# Antibody substitutions against a Chitinophagaceae PepSY-like protein

The target was a putative beta-lactamase-inhibitor-like PepSY-like domain-containing protein from Chitinophagaceae.

Target sequence: MKMLMLLAVLLTGSAALAQDVPASQVPASITKAFRAKFPRTTGLDWEKKGNLYEADFDVNMVDHKALFDETGKLVAFKRDIRNADLPAAVKKTIQADYKDYRIDDVQRLERNGEVYYQVELDGKPGDQKLVFTKDGKVDSTQQYW

Starting antibody Fv, numbered sequentially along each chain: VH: QVQLVQSGAEVKKPGSSVKVSCKASGGDFSYYAISWVRQAPGQGLEWMGSIIVIEDTTNYAQKFQGRVTITADESTSTAYMELSSLRSEDTAVYYCARLTRRRFDHWGQGTLVTVSS VL: DIQMTQSPSSVSASVGDRVTITCRASQGISKYLNWYQQKPGKAPKLLIYAAKSLQSGVPSRFSGSGSGTDFTLTISSLQPEDFATYYCQQSYTDFTFGQGTKVEIK

Co-folded model of the target and the binder:
Amino acid sequence: MKMLMLLAVLLTGSAALAQDVPASQVPASITKAFRAKFPRTTGLDWEKKGNLYEADFDVNMVDHKALFDETGKLVAFKRDIRNADLPAAVKKTIQADYKDYRIDDVQRLERNGEVYYQVELDGKPGDQKLVFTKDGKVDSTQQYW
Amino acid sequence: QVQLVQSGAEVKKPGSSVKVSCKASGGDFSYYAISWVRQAPGQGLEWMGSIIVIEDTTNYAQKFQGRVTITADESTSTAYMELSSLRSEDTAVYYCARLTRRRFDHWGQGTLVTVSS
Amino acid sequence: DIQMTQSPSSVSASVGDRVTITCRASQGISKYLNWYQQKPGKAPKLLIYAAKSLQSGVPSRFSGSGSGTDFTLTISSLQPEDFATYYCQQSYTDFTFGQGTKVEIK
């Protein structure tokens, strides 16, 4: 019990730190998997987020992020999309439940083979960061990335 | 460690063309996007266009479409901007900058181009 | 065509002052707004990107806020090296700069 509480505090403290990582310090299995999936990029930077490595990059001027585990498995990736690219069901939910908010940012997220839509809404009493299924349901079990 | 070093100042006559170079170092140039931004004396900044080196694709500001050509040579890690049909109002400092995720994070030192008769 | 309007055109301030510069876009640009600093005879330097994110190596006295159409750059305690011209820039569709705000010693 006491040792588990100390480990949880240490993991929580470590998980709170996102650290820039030079490309030379990214494991070769990860950089190989990255280039196999995303061969034509610009602006690539890496961060370490806990046990995951995050690539931040562009493809044809479109912002992308990708997450890899330590073994080189692609866990998630997302890209910016236009408001018009949101599924109609997602737009309908926003119009019905968030009519006084302005869409600030929209992204297509693929996490463990499933497609989601991340939407940041600007408004009162504060900004909303939501993860939608393609059917227009807010999925509160998905962490906004 | 990323550096962008531009060619020297030029004096040009109206109706001629100028080609400014931008040599990159400190990274893999194939994975750069390079933008060109100019600044007339005492004036603000004006984006002219960009090239995505690995895609060999360009995007030009509407104002310069038809007069500007942006190219890159991967073998020399050098981007070029050529502006044709020069006028006196094209007198400016011309900057190259690396375009990274919607921002210009590294800039060359600038190249003064003076257009006068 | 997205126009960027900065206010004020210039500000006279003393070392230690809080300086606020505003930038308005002619249409919504989400968070895609950058701030640059330029000293005479020098290239611009990136300070803030994505409205609020501080570029590496930039002092924490610089901060950005806003989204949509209205954005602010704040210098919490002006230093001697901060006397410069500041430009906002939208990066939503292309790259349009504001006309600049000159911060001068009072």

Binding was never measured, and all structures and outcomes here are computed predictions.

## VH Arg101→Gln

Arg101→Gln in CDR-H3 was expected to hurt binding badly. In the parent, the arginine formed a salt bridge with target Asp45, lay against Asp56, Phe57 and Asp58, and hydrogen-bonded to the Gly43 backbone. The mutant could not be placed reliably on the target. A shorter, neutral glutamine probably suited this acidic patch poorly.

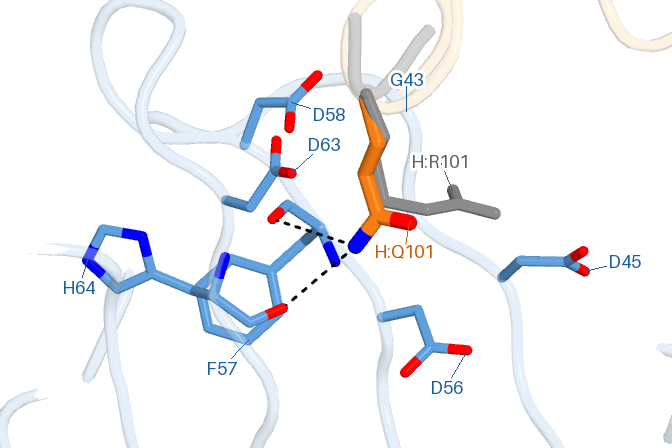
VH Arg101→Gln, with the old side chain gray, the new one orange and target residues, including Asp45, Asp56 and Asp58, blue. Throughout, dashed lines are the polar contacts of just the one model drawn; the description keeps to bonds found in a majority of the models.

## VH Glu55→Tyr

A large loss of binding was predicted for Glu55→Tyr in CDR-H2. The glutamate had paired with target Arg40 and touched Asn60. Tyrosine still leaned on Arg40 and hydrogen-bonded to its backbone, but could not complement its charge. A new salt bridge between VH Arg98 and target Asp45 apparently did not compensate.

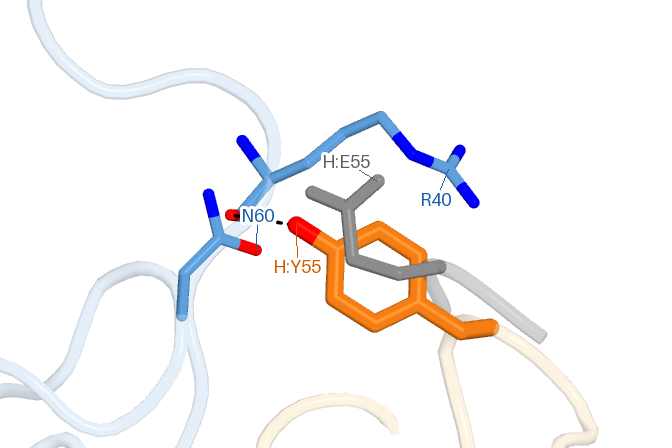
VH Glu55→Tyr beside target Arg40 and Asn60.

## VH Tyr31→Leu

In CDR-H1, Tyr31→Leu was expected to do substantial harm. The tyrosine had rested against Arg35 on a target helix, while its backbone bonded to that of target Gly43. No dependable pose emerged with leucine. Because leucine has the same backbone groups, the likelier loss was the broad aromatic side chain, a good partner for arginine.

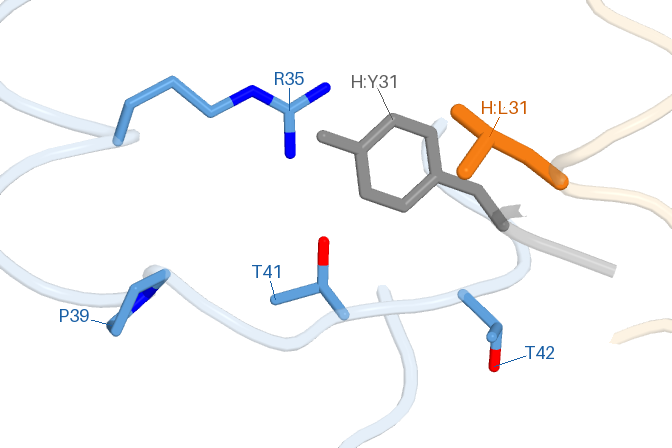
VH Tyr31→Leu near target Arg35, Pro39, Thr41 and Thr42.

## VL Ser30→Glu

Ser30→Glu in CDR-L1 was predicted to hurt severely. Serine had hydrogen-bonded to both the backbone and the side chain of target Asp104. With glutamate, the antibody shifted and this position met target Arg82 and Asn83 instead, plausibly because Asp104 repelled the added negative charge.

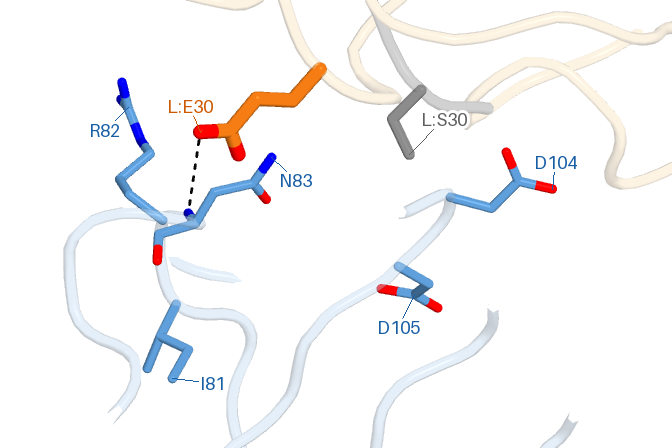
VL Ser30→Glu with target Arg82, Asn83, Asp104 and Asp105.

## VH Ile52→Ser

The CDR-H2 substitution Ile52→Ser was expected to weaken binding greatly. Isoleucine had packed against Asn60 and Met61 in a target loop, and the mutant's placement was uncertain. Small, polar serine probably offered too little nonpolar surface to the methionine.

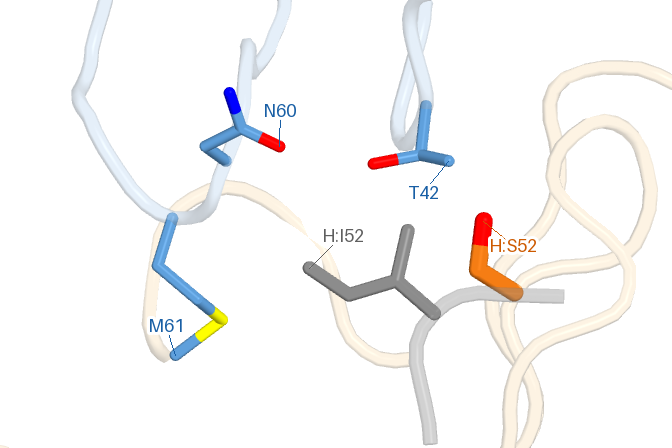
VH Ile52→Ser near target Thr42, Asn60 and Met61.

## VH Thr100→Gly

Thr100→Gly in CDR-H3 carried a heavy predicted penalty. The threonine had sat against target Gly43, and no trustworthy complex was obtained without it. Glycine may have both removed that packing and loosened the loop that presented VH Arg101.

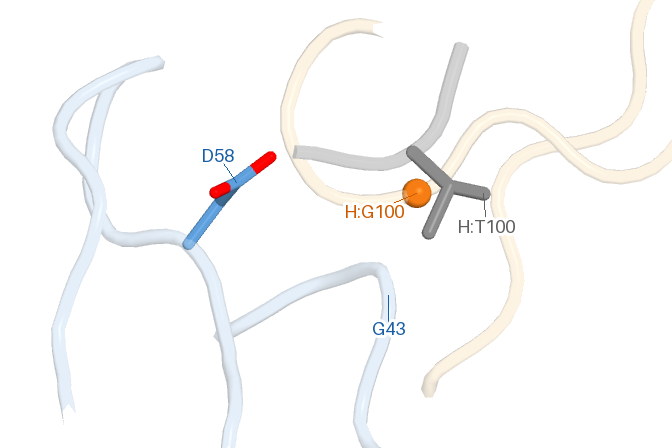
VH Thr100→Gly with target Gly43 and Asp58.

## VH Arg101→Asn

Arg101→Asn in CDR-H3 was expected to hurt greatly. As with glutamine, the binding pose was left unresolved. Asparagine is shorter still and cannot form a salt bridge with target Asp45, so the two mutants suggested a need for length, positive charge or both.

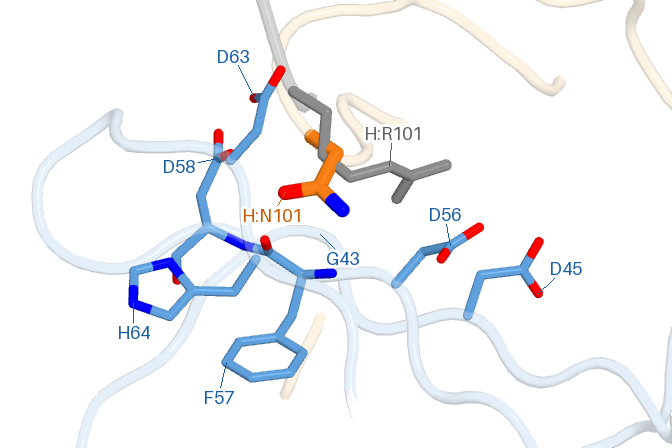
VH Arg101→Asn among target Gly43, Asp45, Asp56, Phe57 and Asp58.

## VH Ile52→Asn

Predicted binding fell sharply with Ile52→Asn in CDR-H2. This mutant also lacked a reliable pose. Asparagine is closer to isoleucine in size than serine is, which suggested that the contact with target Asn60 and Met61 depended on hydrophobic character or shape, beyond simple bulk.

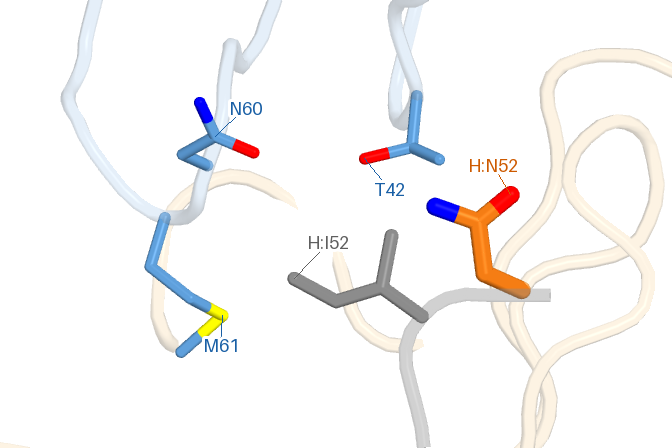
VH Ile52→Asn beside target Thr42, Asn60 and Met61.

## VL Ser30→Asp

Ser30→Asp in CDR-L1 was expected to be very damaging. The hydrogen bonds to target Asp104 disappeared, and the aspartate only grazed target Arg82 and Asn83. Farther away, VH Ile54 lost its hold on target Arg40. Both acidic substitutions had thus left Asp104, consistent with charge repulsion.

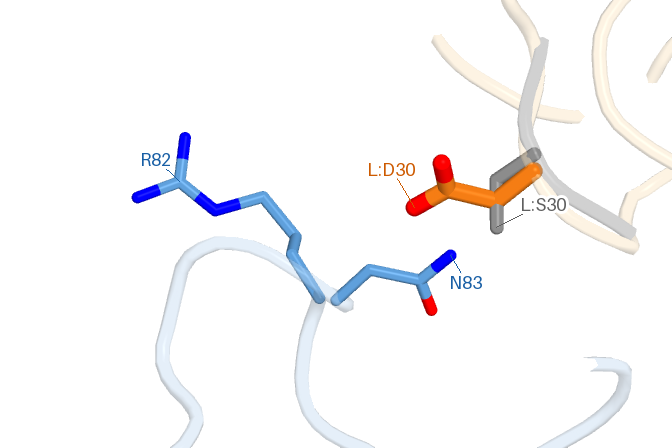
VL Ser30→Asp near target Arg82 and Asn83, with the parent laid onto the mutant's pose.

## VL Ser30→Lys

Ser30→Lys in CDR-L1 was expected to make little difference, and serine stayed. Lysine remained against target Asp104 but hydrogen-bonded to target Asn83 instead, while VH Arg102 lost its salt bridge to target Asp80. The positive charge was tolerated without forming a salt bridge of its own, and gains and losses may have cancelled.

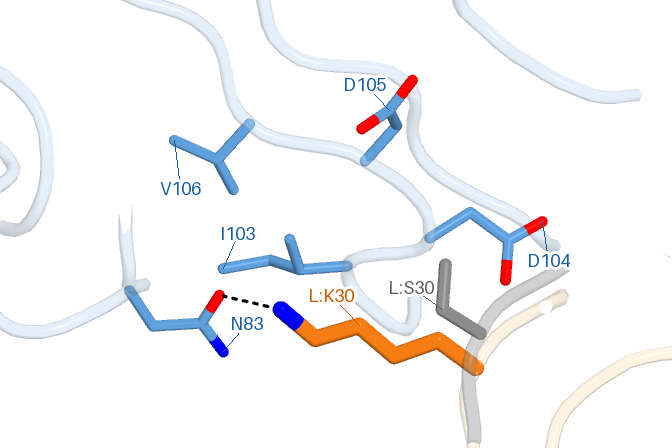
VL Ser30→Lys with target Asn83, Asp104 and Asp105.

## VH Glu55→Leu

For Glu55→Leu in CDR-H2, the prediction was a major setback. Leucine kept contact with target Arg40 but gave up the salt bridge, and neighboring VH Ile54 lost its backbone hydrogen bond to the same arginine. Packing alone seemed insufficient here.

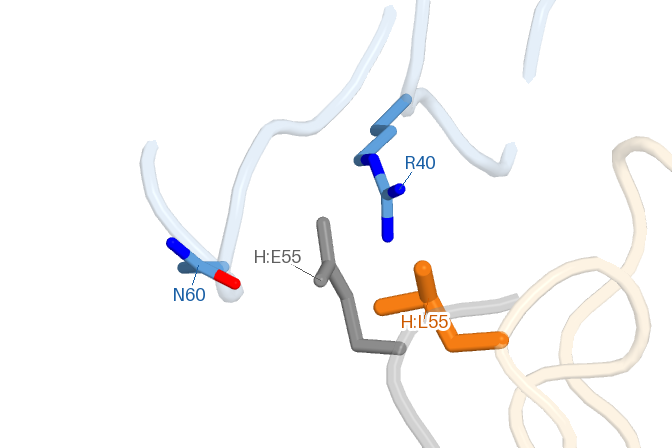
VH Glu55→Leu near target Arg40 and Asn60.

## VH Glu55→Gln

Glu55→Gln in CDR-H2 was expected to hurt badly. Glutamine hardly reached target Arg40 and Asn60, and VH Ile52 came away from target Asn60 and Met61. Since glutamine nearly matches glutamate in shape, this was the clearest sign that the negative charge, also missing from tyrosine and leucine, mattered.

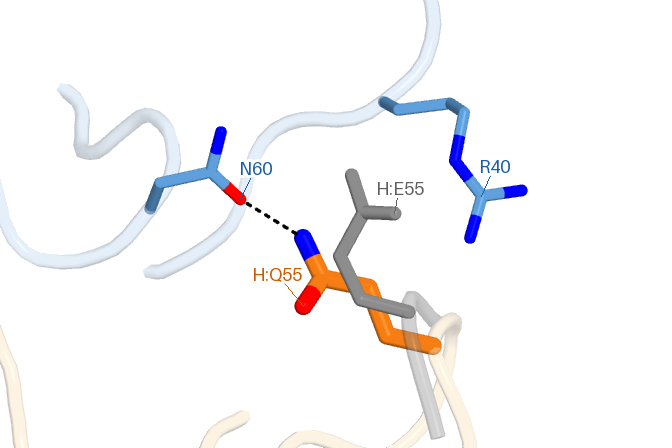
VH Glu55→Gln with target Arg40 and Asn60.

## VH Tyr32→Lys

A steep drop in binding was expected from Tyr32→Lys in CDR-H1. The tyrosine had only brushed target Thr42, and the mutant could not be positioned with confidence. The contacts did not explain so large an effect, though the ring may have supported the antibody's own loops.

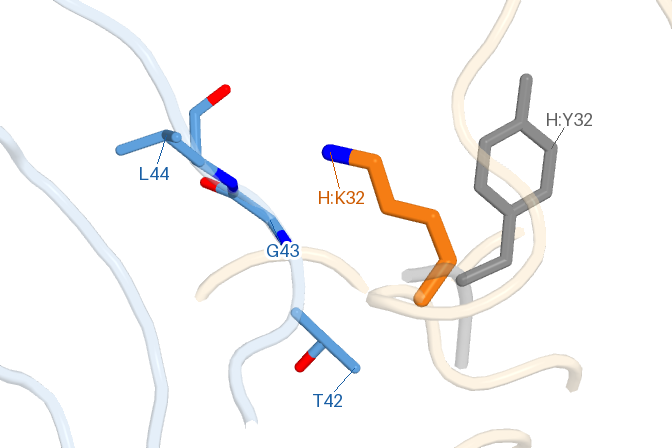
VH Tyr32→Lys near target Thr42, Gly43 and Leu44, with the mutant laid onto the parent's pose.

## VL Ser30→Asn

Ser30→Asn in CDR-L1 was expected to help, and this mutant became the parent. Asparagine traded serine's hydrogen bonds to target Asp104 for one to target Asn83 while staying against Asp104. Next door, VL Lys31 gained a backbone hydrogen bond with Asp104 and packing against target Asp105, and VH Arg101 reached target Asp63. Lysine at VL position 30 had made the same direct contacts without benefit, so the advantage may have come from how the compact amide let its neighbors settle.

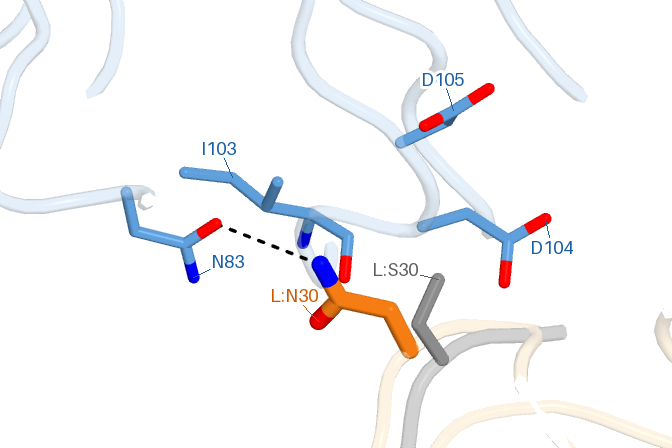
VL Ser30→Asn among target Asn83, Ile103, Asp104 and Asp105.

## VH Arg101→Gln with VL Asn30

Repeated in the new parent, Arg101→Gln in CDR-H3 was again predicted to hurt severely. The arginine's contacts now included target Asp63 alongside Asp45, Asp56 and Asp58, and glutamine once more gave no credible pose. The change in VL evidently could not make up for losing this anchor.

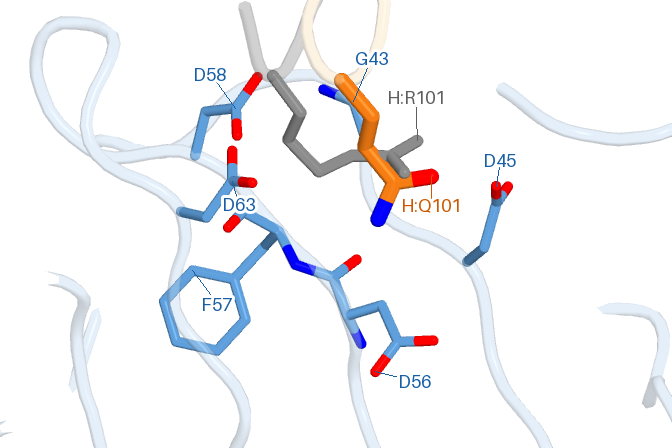
VH Arg101→Gln with target Asp45, Asp56, Asp58 and Asp63.

## VL Tyr32→Lys

Binding was expected to benefit from Tyr32→Lys in CDR-L1, which was carried forward with VL Asn30. Tyrosine had hydrogen-bonded to Asp80 and Asp105 on the target's strands, and lysine formed salt bridges with both. VL Lys31 also gained a salt bridge to target Glu120. Meanwhile, VH Arg102 gave up its bridges to target Asp63 and Asp80 and bonded to the Met61 backbone. Better charge matching along CDR-L1 seemed to outweigh those losses.

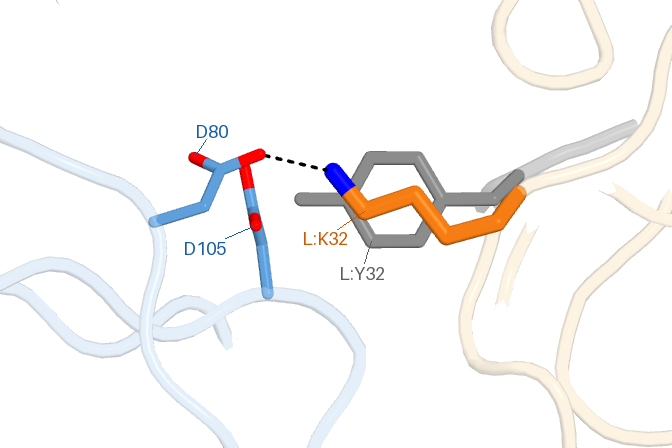
VL Tyr32→Lys beside target Asp80 and Asp105.

## VL Lys31→Leu

Lys31→Leu in CDR-L1 was expected neither to help nor to hurt appreciably, so the parent was retained. Lysine had formed salt bridges with target Asp105 and Glu120, whereas leucine simply rested against target Asp104. The new packing may have offset the loss, or those bridges may have contributed little once the cost of shedding water was paid.

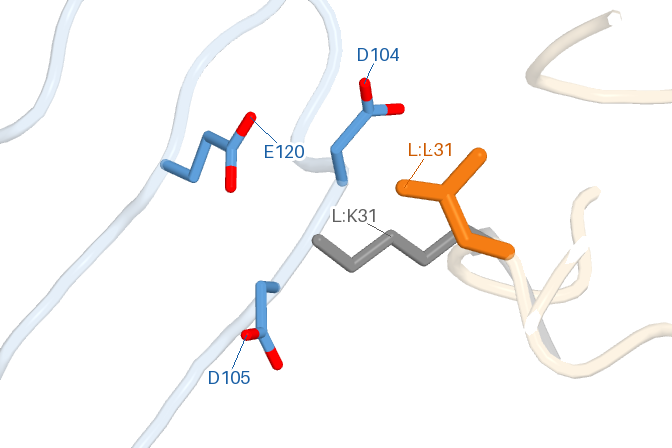
VL Lys31→Leu near target Asp104, Asp105 and Glu120.

## VL Ser30→Asn and VL Tyr32→Lys together

The best design overall carried these two substitutions and an unchanged VH: VH: QVQLVQSGAEVKKPGSSVKVSCKASGGDFSYYAISWVRQAPGQGLEWMGSIIVIEDTTNYAQKFQGRVTITADESTSTAYMELSSLRSEDTAVYYCARLTRRRFDHWGQGTLVTVSS VL: DIQMTQSPSSVSASVGDRVTITCRASQGINKKLNWYQQKPGKAPKLLIYAAKSLQSGVPSRFSGSGSGTDFTLTISSLQPEDFATYYCQQSYTDFTFGQGTKVEIK

It was predicted to bind far better than the starting antibody, and its interface was modelled with confidence.

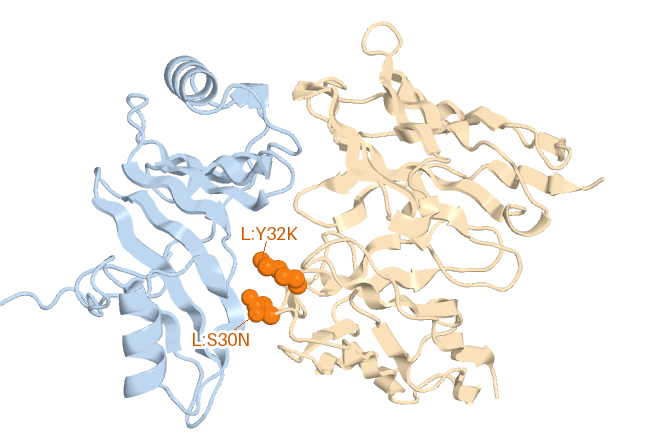
The whole final complex, with the target pale blue, the antibody pale orange and the side chains from VL Ser30→Asn and Tyr32→Lys as orange spheres.

The predictions favored positive side chains facing the target's acidic strands: VH Arg101 at Asp45, Asp56 and Asp58, and VL Lys32 at Asp80 and Asp105. Target Arg40 called for the opposite charge, supplied by VH Glu55. At VL position 30, a compact, neutral amide between target Asn83 and Asp104 fared best, while VL position 31 accepted either lysine or leucine.

They also favored keeping hydrophobic VH Ile52 against target Met61, aromatic VH Tyr31 against target Arg35, and VH Thr100 against target Gly43. The changes to avoid were acids at VL position 30 and, in VH, neutral replacements for Glu55 or Arg101, polar replacements for Ile52, leucine at 31, lysine at 32 and glycine at 100.